Biochemist: What is the target, and where does the antibody sit?

Structural biologist: It is a MarR-type helix-turn-helix domain protein. The antibody Fv covers a mostly helical site, where a proline and a tryptophan lie among charged side chains. All structures and binding effects here are computed, not measured.

Biochemist: The target sequence is: MRRRMLAQLEPWGITPHHARALRCIGETDRARLRDVADRLRIAARSATEVVDALQEKGLVTREPDPLDRRATLVSPTEDGRRLVEAIDAARAERNAEFFGALTAQDRATLHRILGSLPVE

The starting Fv is: VH: QVQLVQSGAEVKKPGASVKVSCKAFGYTFTKSPIHWVRQAPGQGLEWVGWIDPENGYTRYAQKFQGRVTMTRDTSISTAYMELSRLRSDDTAVYYCARQNYFLRLALDSWGQGTMVTVSS VL: DIQMTQSPSSVSASVGDRVTIACQASQYIVYFLNWYQQRPGKAPQLLIYAADSLYSGVPSRFSGSGSGTDFTLTINSLQPEDFATYYCQQSGIPPATFGGGTKLEIK

Here is the predicted structure of the unmutated complex.
């Protein structure tokens, strides 16, 4: 549920957009700031602001690109990786509880009902 | 050195309100959340809520919702907790504590505590 | 809310003993588990953060372990100043809940 994910972000003072950016940075590791902006489909200034916020909270680090000192590489910290892990673990636990409360018949019924709904 | 200094002890009657202050020294006040934790005589620690001094965002424990207000004055690096409609079971030591983003959100500095006594 | 269950609620031990205190979370909390020491009449003090990392200035006889839901604080070679109450706390999901405490007393 979105409510639990937001609760895990709250102590960090970051938004779901910041969390999505943090995951993106973790998937690429040592990504150029412009590549982060492109992956998130946001302006370069917006990516800088998001990375600034994450860095201020100890969730990412910056370093100069050794191949182009005008470029910046961004990486998650251990805390950044742990936060993404905690969010993903909470989602997995909620999904297991939700589907574990259903019988096999209930799951089959739910799949049939959802399959009969209009798409888009 | 990081230090949190709280206001002095208070004696109140049931139905009154109390406002406890917590002044921060030795760090940038707006960059770390402040938590409020209370301890009734002979009892354990109970989380009351927290405030992000940067933007004033608060979260309260459900049992205090509607009776507690947490505020801050960034110009004097001071956080406040006000508890209204006091009852005898609100008698406790009230602590403020700093959350540290770089220590996995641990509470790394605590005020000296403020004793609030509610008696008829 | 995440419930934090500490055991035992109290323990008597002698100087030089090894003491182990357990903390169990009602939900998976990964590595957002902290330990605090509170001496009588004093504010709590951070001992361990992130389940197993010693806070600055904490003696090496203290150690923490565990992950997920099950956590342990161990004190090796107990000293007179270690007789206090110990609290675990999870910091990852509001409300930031505390365990009920473990009072460590001189035998």
């Amino acid at each position: 549920m979105r409510r639990r994910m937001l609760a895990q972000l709250e102590p960090w003072g970051i938004t779901p957009h910041h969390a999505r950016a943090l995951r993106c940075i973790g998937e690429t590791d040592r990504a150029r700031l412009r590549d982060v902006a492109d992956r998130l489909r946001i302006a370069a200034r917006s990516a800088t602001e998001v990375v600034d916020a994450l860095q201020e909270k100890g969730l990412v680090t910056r370093e100069p690109d050794p191949l182009d000192r005008r470029a910046t590489l961004v990486s998650p910290t251990e805390d950044g990786r742990r936060l993404v892990e905690a969010i993903d673990a909470a989602r997995a636990e909620r999904n297991a509880e939700f589907f574990g409360a259903l019988t096999a018949q209930d799951r089959a019924t739910l799949h049939r009902i959802l399959g009969s709904l209009p798409v888009e | 050195q990081v230090q949190l200094v709280q206001s002095g002890a208070e004696v109140k009657k049931p139905g009154a309100s109390v406002k406890v202050s917590c002044k921060a020294f030795g760090y940038t006040f707006t960059k770390s959340p402040i938590h409020w934790v209370r301890q009734a005589p002979g009892q354990g620690l109970e989380w009351v809520g927290w405030i992000d001094p940067e933007n004033g965002y608060t979260r309260y424990a459900q049992k205090f919702q509607g009776r507690v207000t947490m505020t801050r004055d960034t110009s004097i690096s001071t956080a406040y907790m006000e508890l209204s409609r006091l009852r005898s079971d609100d008698t406790a030591v009230y602590y403020c504590a700093r959350q540290n983003y770089f220590l996995r959100l641990a509470l790394d500095s605590w005020g000296q505590g403020t004793m609030v006594t509610v008696s008829s | 809310d995440i419930q934090m269950t500490q055991s035992p609620s109290s323990v008597s031990a002698s100087v030089g003993d090894r003491v182990t205190i357990a903390c169990q979370a009602s939900q998976y909390i990964v590595y957002f588990l902290n330990w605090y020491q509170q001496r009588p009449g004093k504010a709590p003090q951070l001992l361990i953060y992130a389940a197993d990392s010693l806070y600055s200035g904490v003696p090496s006889r203290f150690s923490g372990s565990g992950s997920g839901t099950d956590f342990t604080l161990t004190i090796n070679s107990l000293q007179p100043e270690d007789f206090a109450t110990y609290y675990c706390q999870q910091s990852g999901i509001p409300p930031a809940t505390f365990g009920g405490g473990t009072k460590l007393e001189i035998k």

Numbering runs sequentially along each chain. HC and LC mark the antibody's heavy and light chains, and unprefixed residues are the target's. Where does LC P94L stand relative to the start?

Structural biologist: Ahead in predicted binding, so it becomes the incumbent, the design we build on. In CDR-L3, proline rests against A7, E10 and P11. Leucine keeps the last two, and LC F32 gains contact with R82. The longer side chain may fit this patch better.

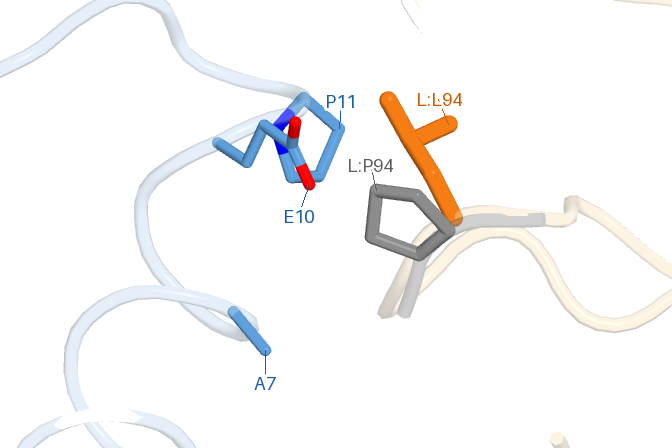
LC P94L beside A7, E10 and P11, with the old side chain gray, the new one orange and target residues blue. In every panel, a dashed line is a polar contact in that particular model; the description keeps to bonds found in a majority of the models.

Biochemist: What would you expect from HC Y101D, HC F102P and LC L94I?

Structural biologist: Expect much weaker binding, with no reliable placement of the antibody. The two CDR-H3 rings cover W12 and E56 through G58. Losing them is a plausible cause, though the three mutations cannot be separated.

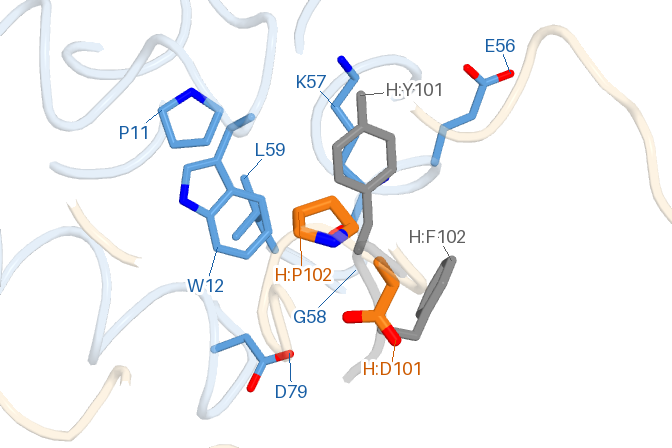
HC Y101D and HC F102P, overlaid on the incumbent's pose near W12, E56, K57 and G58.

Biochemist: Give me a call on HC L105F, LC S91V and LC G92M: keep, cut or indifferent?

Structural biologist: Cut; predicted binding falls sharply, and no convincing complex emerges. HC L105 in CDR-H3 lies against P11 and W12, while both small CDR-L3 residues graze P11. Enlarging all three may crowd that surface.

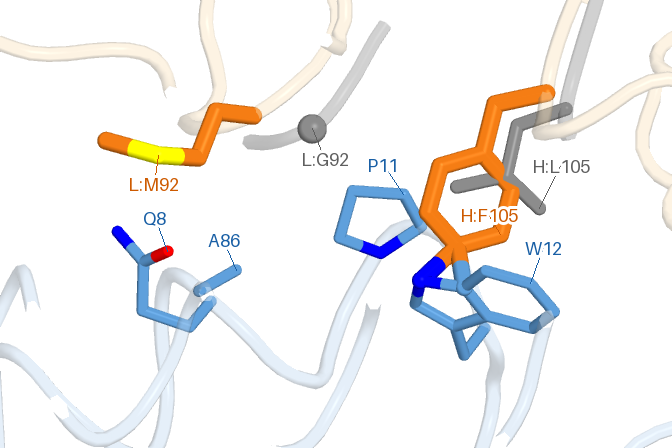
LC G92M and HC L105F near Q8, P11, W12 and A86.

Biochemist: Assume HC R104H and LC Q27Y are introduced. Is binding predicted to drop?

Structural biologist: No, it is predicted to stay level, so the incumbent remains. In CDR-H3, histidine trades arginine's D79 salt bridge for hydrogen bonds and avoids its positive charge beside R82. The CDR-L1 tyrosine adds contacts with R4 and E93, yet the pair brings no net gain.

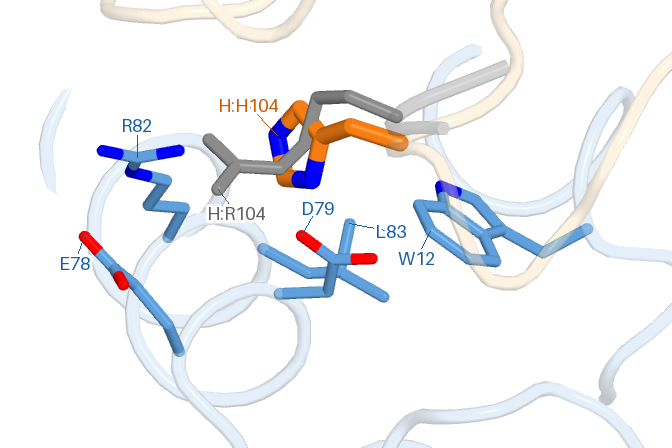
HC R104H near E78, D79 and R82.

Biochemist: Could LC L94A weaken the interaction?

Structural biologist: Yes, the prediction is weaker binding. Alanine still touches E10 and P11 and adds a backbone hydrogen bond to A7, but HC Q99 loses its bond to the P11 backbone. A methyl group probably fills the space less well than leucine's side chain.

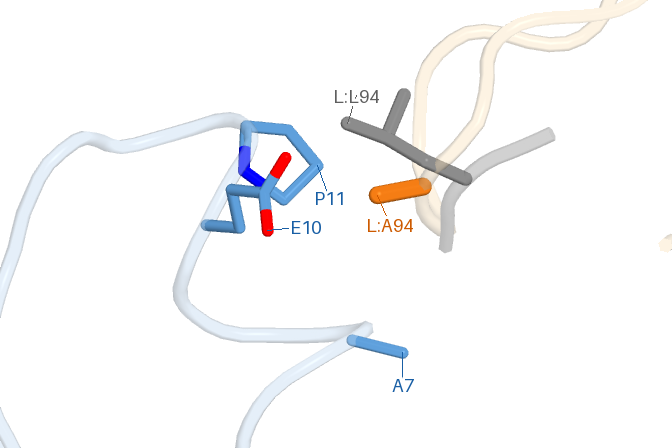
LC L94A beside A7, E10 and P11.

Biochemist: Sort LC V30K with LC I93V: stronger binder, weaker binder or no change?

Structural biologist: Stronger, as modelled, and both carry forward. In CDR-L1, lysine gives up valine's packing on R82, E85 and A86, only brushing R82. LC V93 retains A7 and Q8. The benefit may be indirect: HC K31 now packs against E56, HC Y101 bonds to the W12 backbone, and HC R104 pairs with E78. Neither mutation can take sole credit.

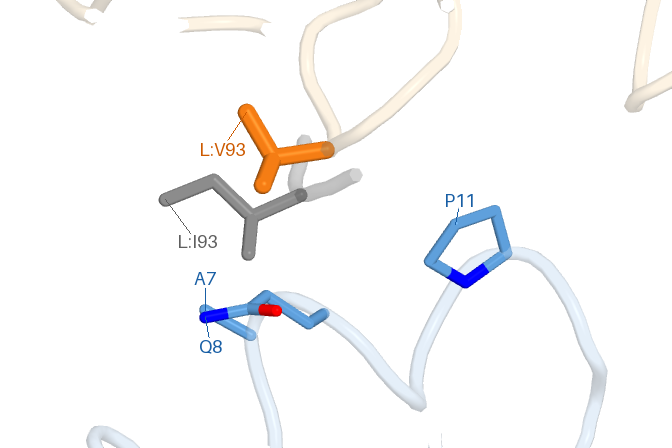
LC I93V beside A7, Q8 and P11.

Biochemist: Where does HC R104S stand against the incumbent?

Structural biologist: Far behind in predicted binding, without a dependable docking position. Serine cannot replace arginine's salt bridges to E78 and D79, which this version of the antibody seems to need.

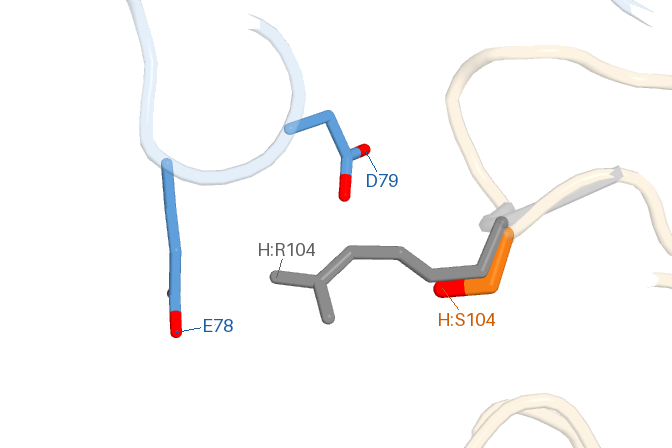
HC R104S, overlaid on the incumbent's pose near E78 and D79.

Biochemist: What would you expect from HC Y101V, LC K30Y and LC S91A?

Structural biologist: Expect far weaker binding; the complex no longer models reliably. Both original LC residues make only glancing contact, whereas HC Y101 packs against and hydrogen-bonds to W12 and K57. I suspect its loss, but this trial does not isolate it.

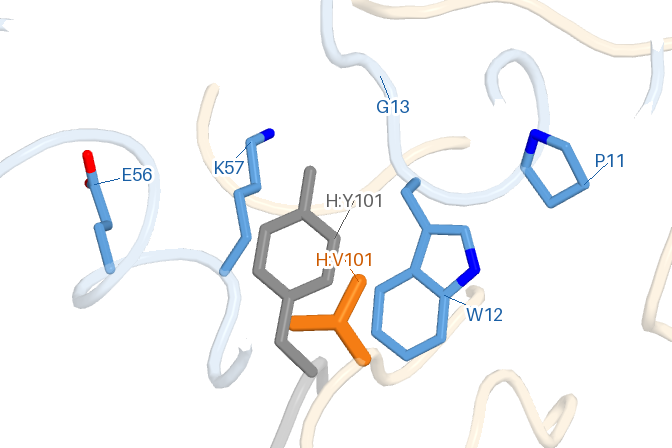
HC Y101V near P11, W12 and K57.

Biochemist: Keep, cut or indifferent on LC L94V?

Structural biologist: Cut; modelled binding worsens. Valine still meets E10 and P11, while HC W50 shifts from P11 to E10 and HC Y57 gains a hydrogen bond to E10. Those contacts hardly explain the loss, although alanine and valine both lack leucine's reach.

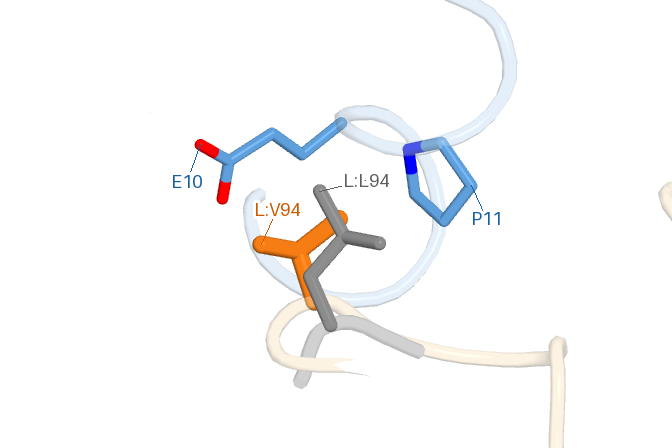
LC L94V beside E10 and P11.

Biochemist: Assume HC P33L, HC D52I and LC K30R go in. Does predicted binding drop?

Structural biologist: Yes, it is predicted to drop. HC L33 in CDR-H1 only skims P11, as proline does. HC I52 in CDR-H2 settles against G13, but HC R59 loses its packing on E10. LC R30 puts positive charge close to R82, so repulsion may contribute.

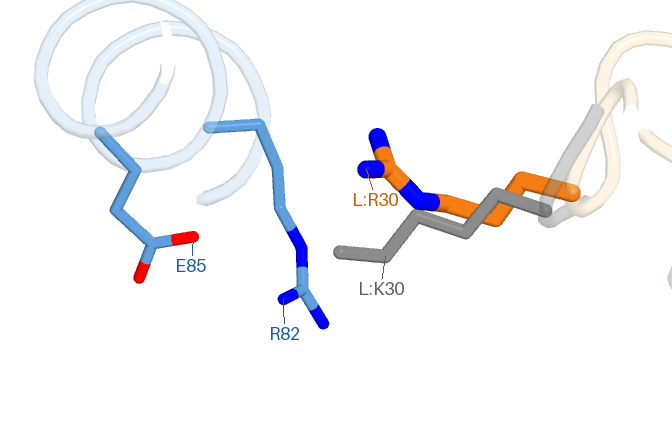
LC K30R near R82 and E85.

Biochemist: Could HC R104S with LC Y31A weaken the interaction?

Structural biologist: Unlikely; it is predicted to strengthen it, giving a new incumbent. Serine replaces the salt bridges with hydrogen bonds to D79, one involving backbone. In CDR-L1, alanine drops tyrosine's bonds to D79 and R82. LC Y28 gains A89, LC F32 gains L83 and LC K30 pairs with E85, though HC K31's packing on E56 and HC Y101's bond to W12 disappear.

Serine alone fares badly on the same background, so LC Y31A makes the difference. Perhaps removing the ring lets the short serine approach D79.

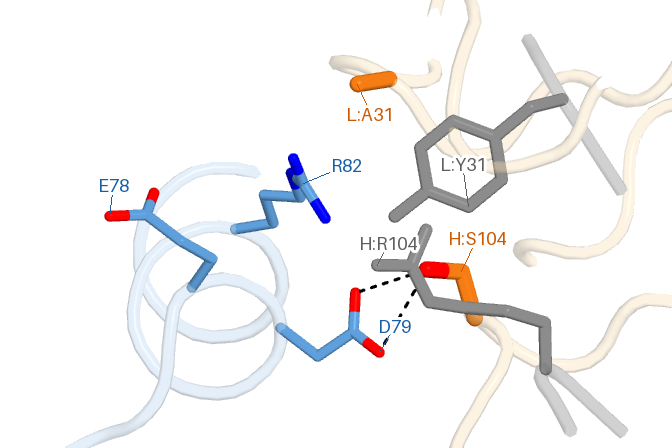
HC R104S and LC Y31A near E78, D79 and R82.

Biochemist: Which bin for HC F102H with HC L105P: stronger, weaker or unchanged?

Structural biologist: Weaker, by prediction. Histidine keeps G58 but loses packing on E56, and proline keeps W12 but loses P11. HC K31 gains contact with E56, apparently too little to compensate. Proline may also distort the loop.

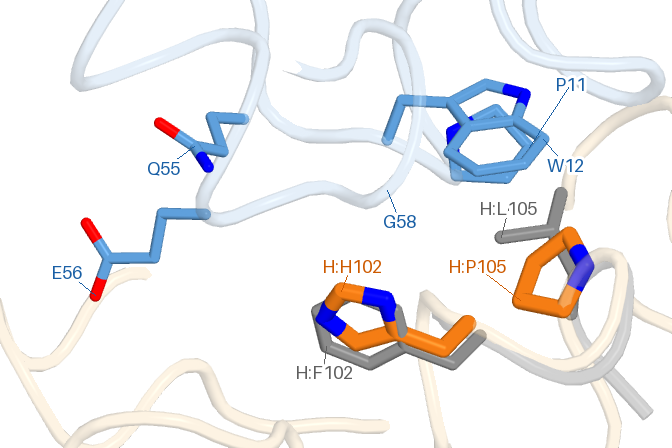
HC F102H and HC L105P near P11, W12, E56 and G58.

Biochemist: Where does the combination of HC Y57N, LC K30V and LC G92L stand?

Structural biologist: Ahead in computed binding, so all three stay. Asparagine in CDR-H2 gives up tyrosine's hold on E10. LC V30, the starting residue again, exchanges the E85 salt bridge for packing that extends to A86. LC L92 rests on Q8, which glycine scarcely reaches, and LC A31 closes on R82. Better LC packing may outweigh the lost polar bonds, but individual contributions are unresolved.

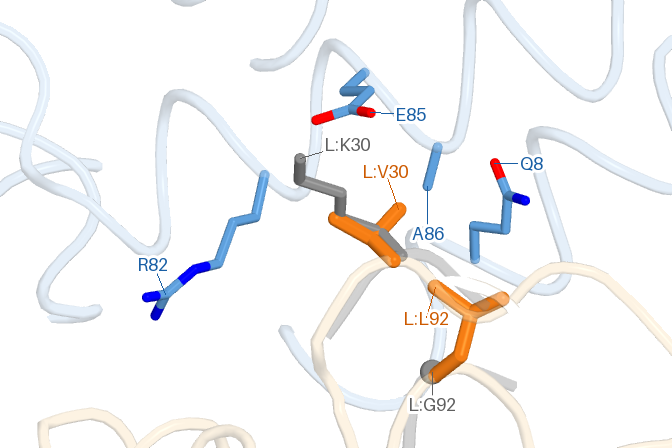
LC K30V and LC G92L near Q8, R82, E85 and A86.

Biochemist: What would you expect from HC L105F with LC Y28F?

Structural biologist: Expect much weaker binding. HC F105 touches W12 but loses P11, and three other contacts go: HC R59 to E10, HC Q99 to P11 and HC Y101 to W12. LC L92 picks up A86. The bulkier ring may disturb the central patch, though LC F28 in CDR-L1 also loses tyrosine's hydrogen bond to E85.

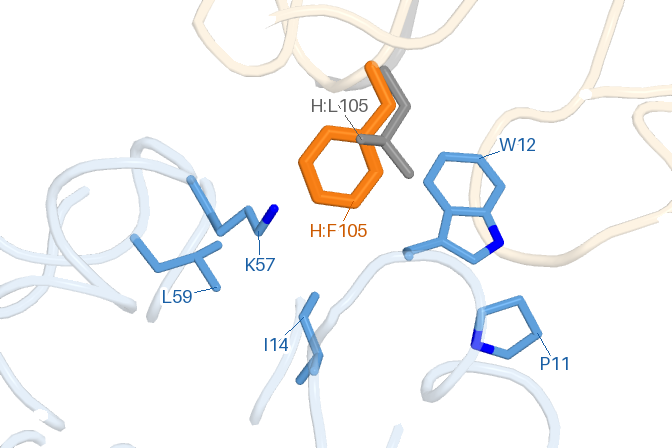
HC L105F near P11, W12 and K57.

Biochemist: Your call on HC F102H alone?

Structural biologist: Indifferent; predicted binding is flat, and the incumbent stays. Histidine keeps G58 and swaps packing on E56 for a hydrogen bond to its backbone. That points to HC L105P in the earlier paired loss, although the background differs.

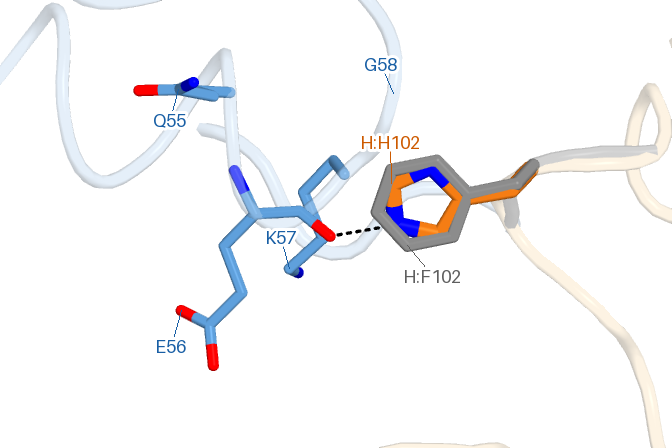
HC F102H beside Q55, E56, K57 and G58.

Biochemist: Assume HC S104F and HC L105Y are introduced. Is binding predicted to drop?

Structural biologist: Yes, the predicted drop is steep, leaving no trustworthy bound arrangement. Phenylalanine lacks serine's hydroxyl for D79, and tyrosine puts a large ring where leucine meets P11 and W12. Together they probably overfill the site.

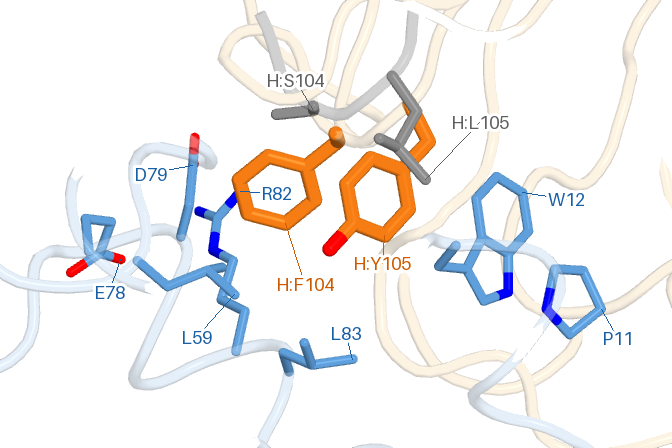
HC S104F and HC L105Y near P11, W12, D79 and R82.

Biochemist: Which design is best overall?

Structural biologist: The one carrying HC Y57N, HC R104S, LC Y31A, LC G92L, LC I93V and LC P94L. It is predicted to bind far better than the start, with a confidently modelled interface.

Its sequence is: VH: QVQLVQSGAEVKKPGASVKVSCKAFGYTFTKSPIHWVRQAPGQGLEWVGWIDPENGNTRYAQKFQGRVTMTRDTSISTAYMELSRLRSDDTAVYYCARQNYFLSLALDSWGQGTMVTVSS VL: DIQMTQSPSSVSASVGDRVTIACQASQYIVAFLNWYQQRPGKAPQLLIYAADSLYSGVPSRFSGSGSGTDFTLTINSLQPEDFATYYCQQSLVLPATFGGGTKLEIK

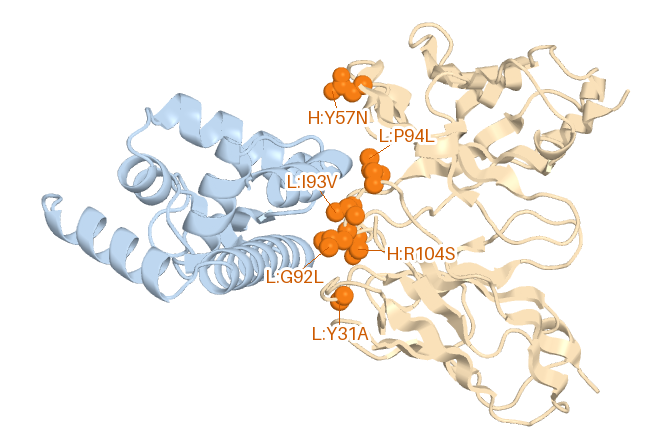
The final complex, with the target pale blue, the antibody pale orange and side chains that differ from the start as orange spheres.

Biochemist: So what does this target want from a binder?

Structural biologist: The predictions favor snug nonpolar packing around P11 and W12, with leucines at HC 105 and LC 94 and aromatic rings at HC 101 and LC 32. Aliphatic LC L92 and LC V93 cover Q8, while LC V30 spans R82, E85 and A86. HC K31 and HC R59 supply positive partners for E56 and E10, and HC Q99 and LC Y28 hydrogen-bond to P11 and E85. HC 102 accepts phenylalanine or histidine. Facing D79, serine at HC 104 is favored when paired with alanine at LC 31.

They argue against shortening LC L94, or introducing HC S104 while LC Y31 remains. Less certainly, since these mutations come in groups, they disfavor aromatics or proline at HC 105, losing the ring at HC 101, and arginine at LC 30 beside R82.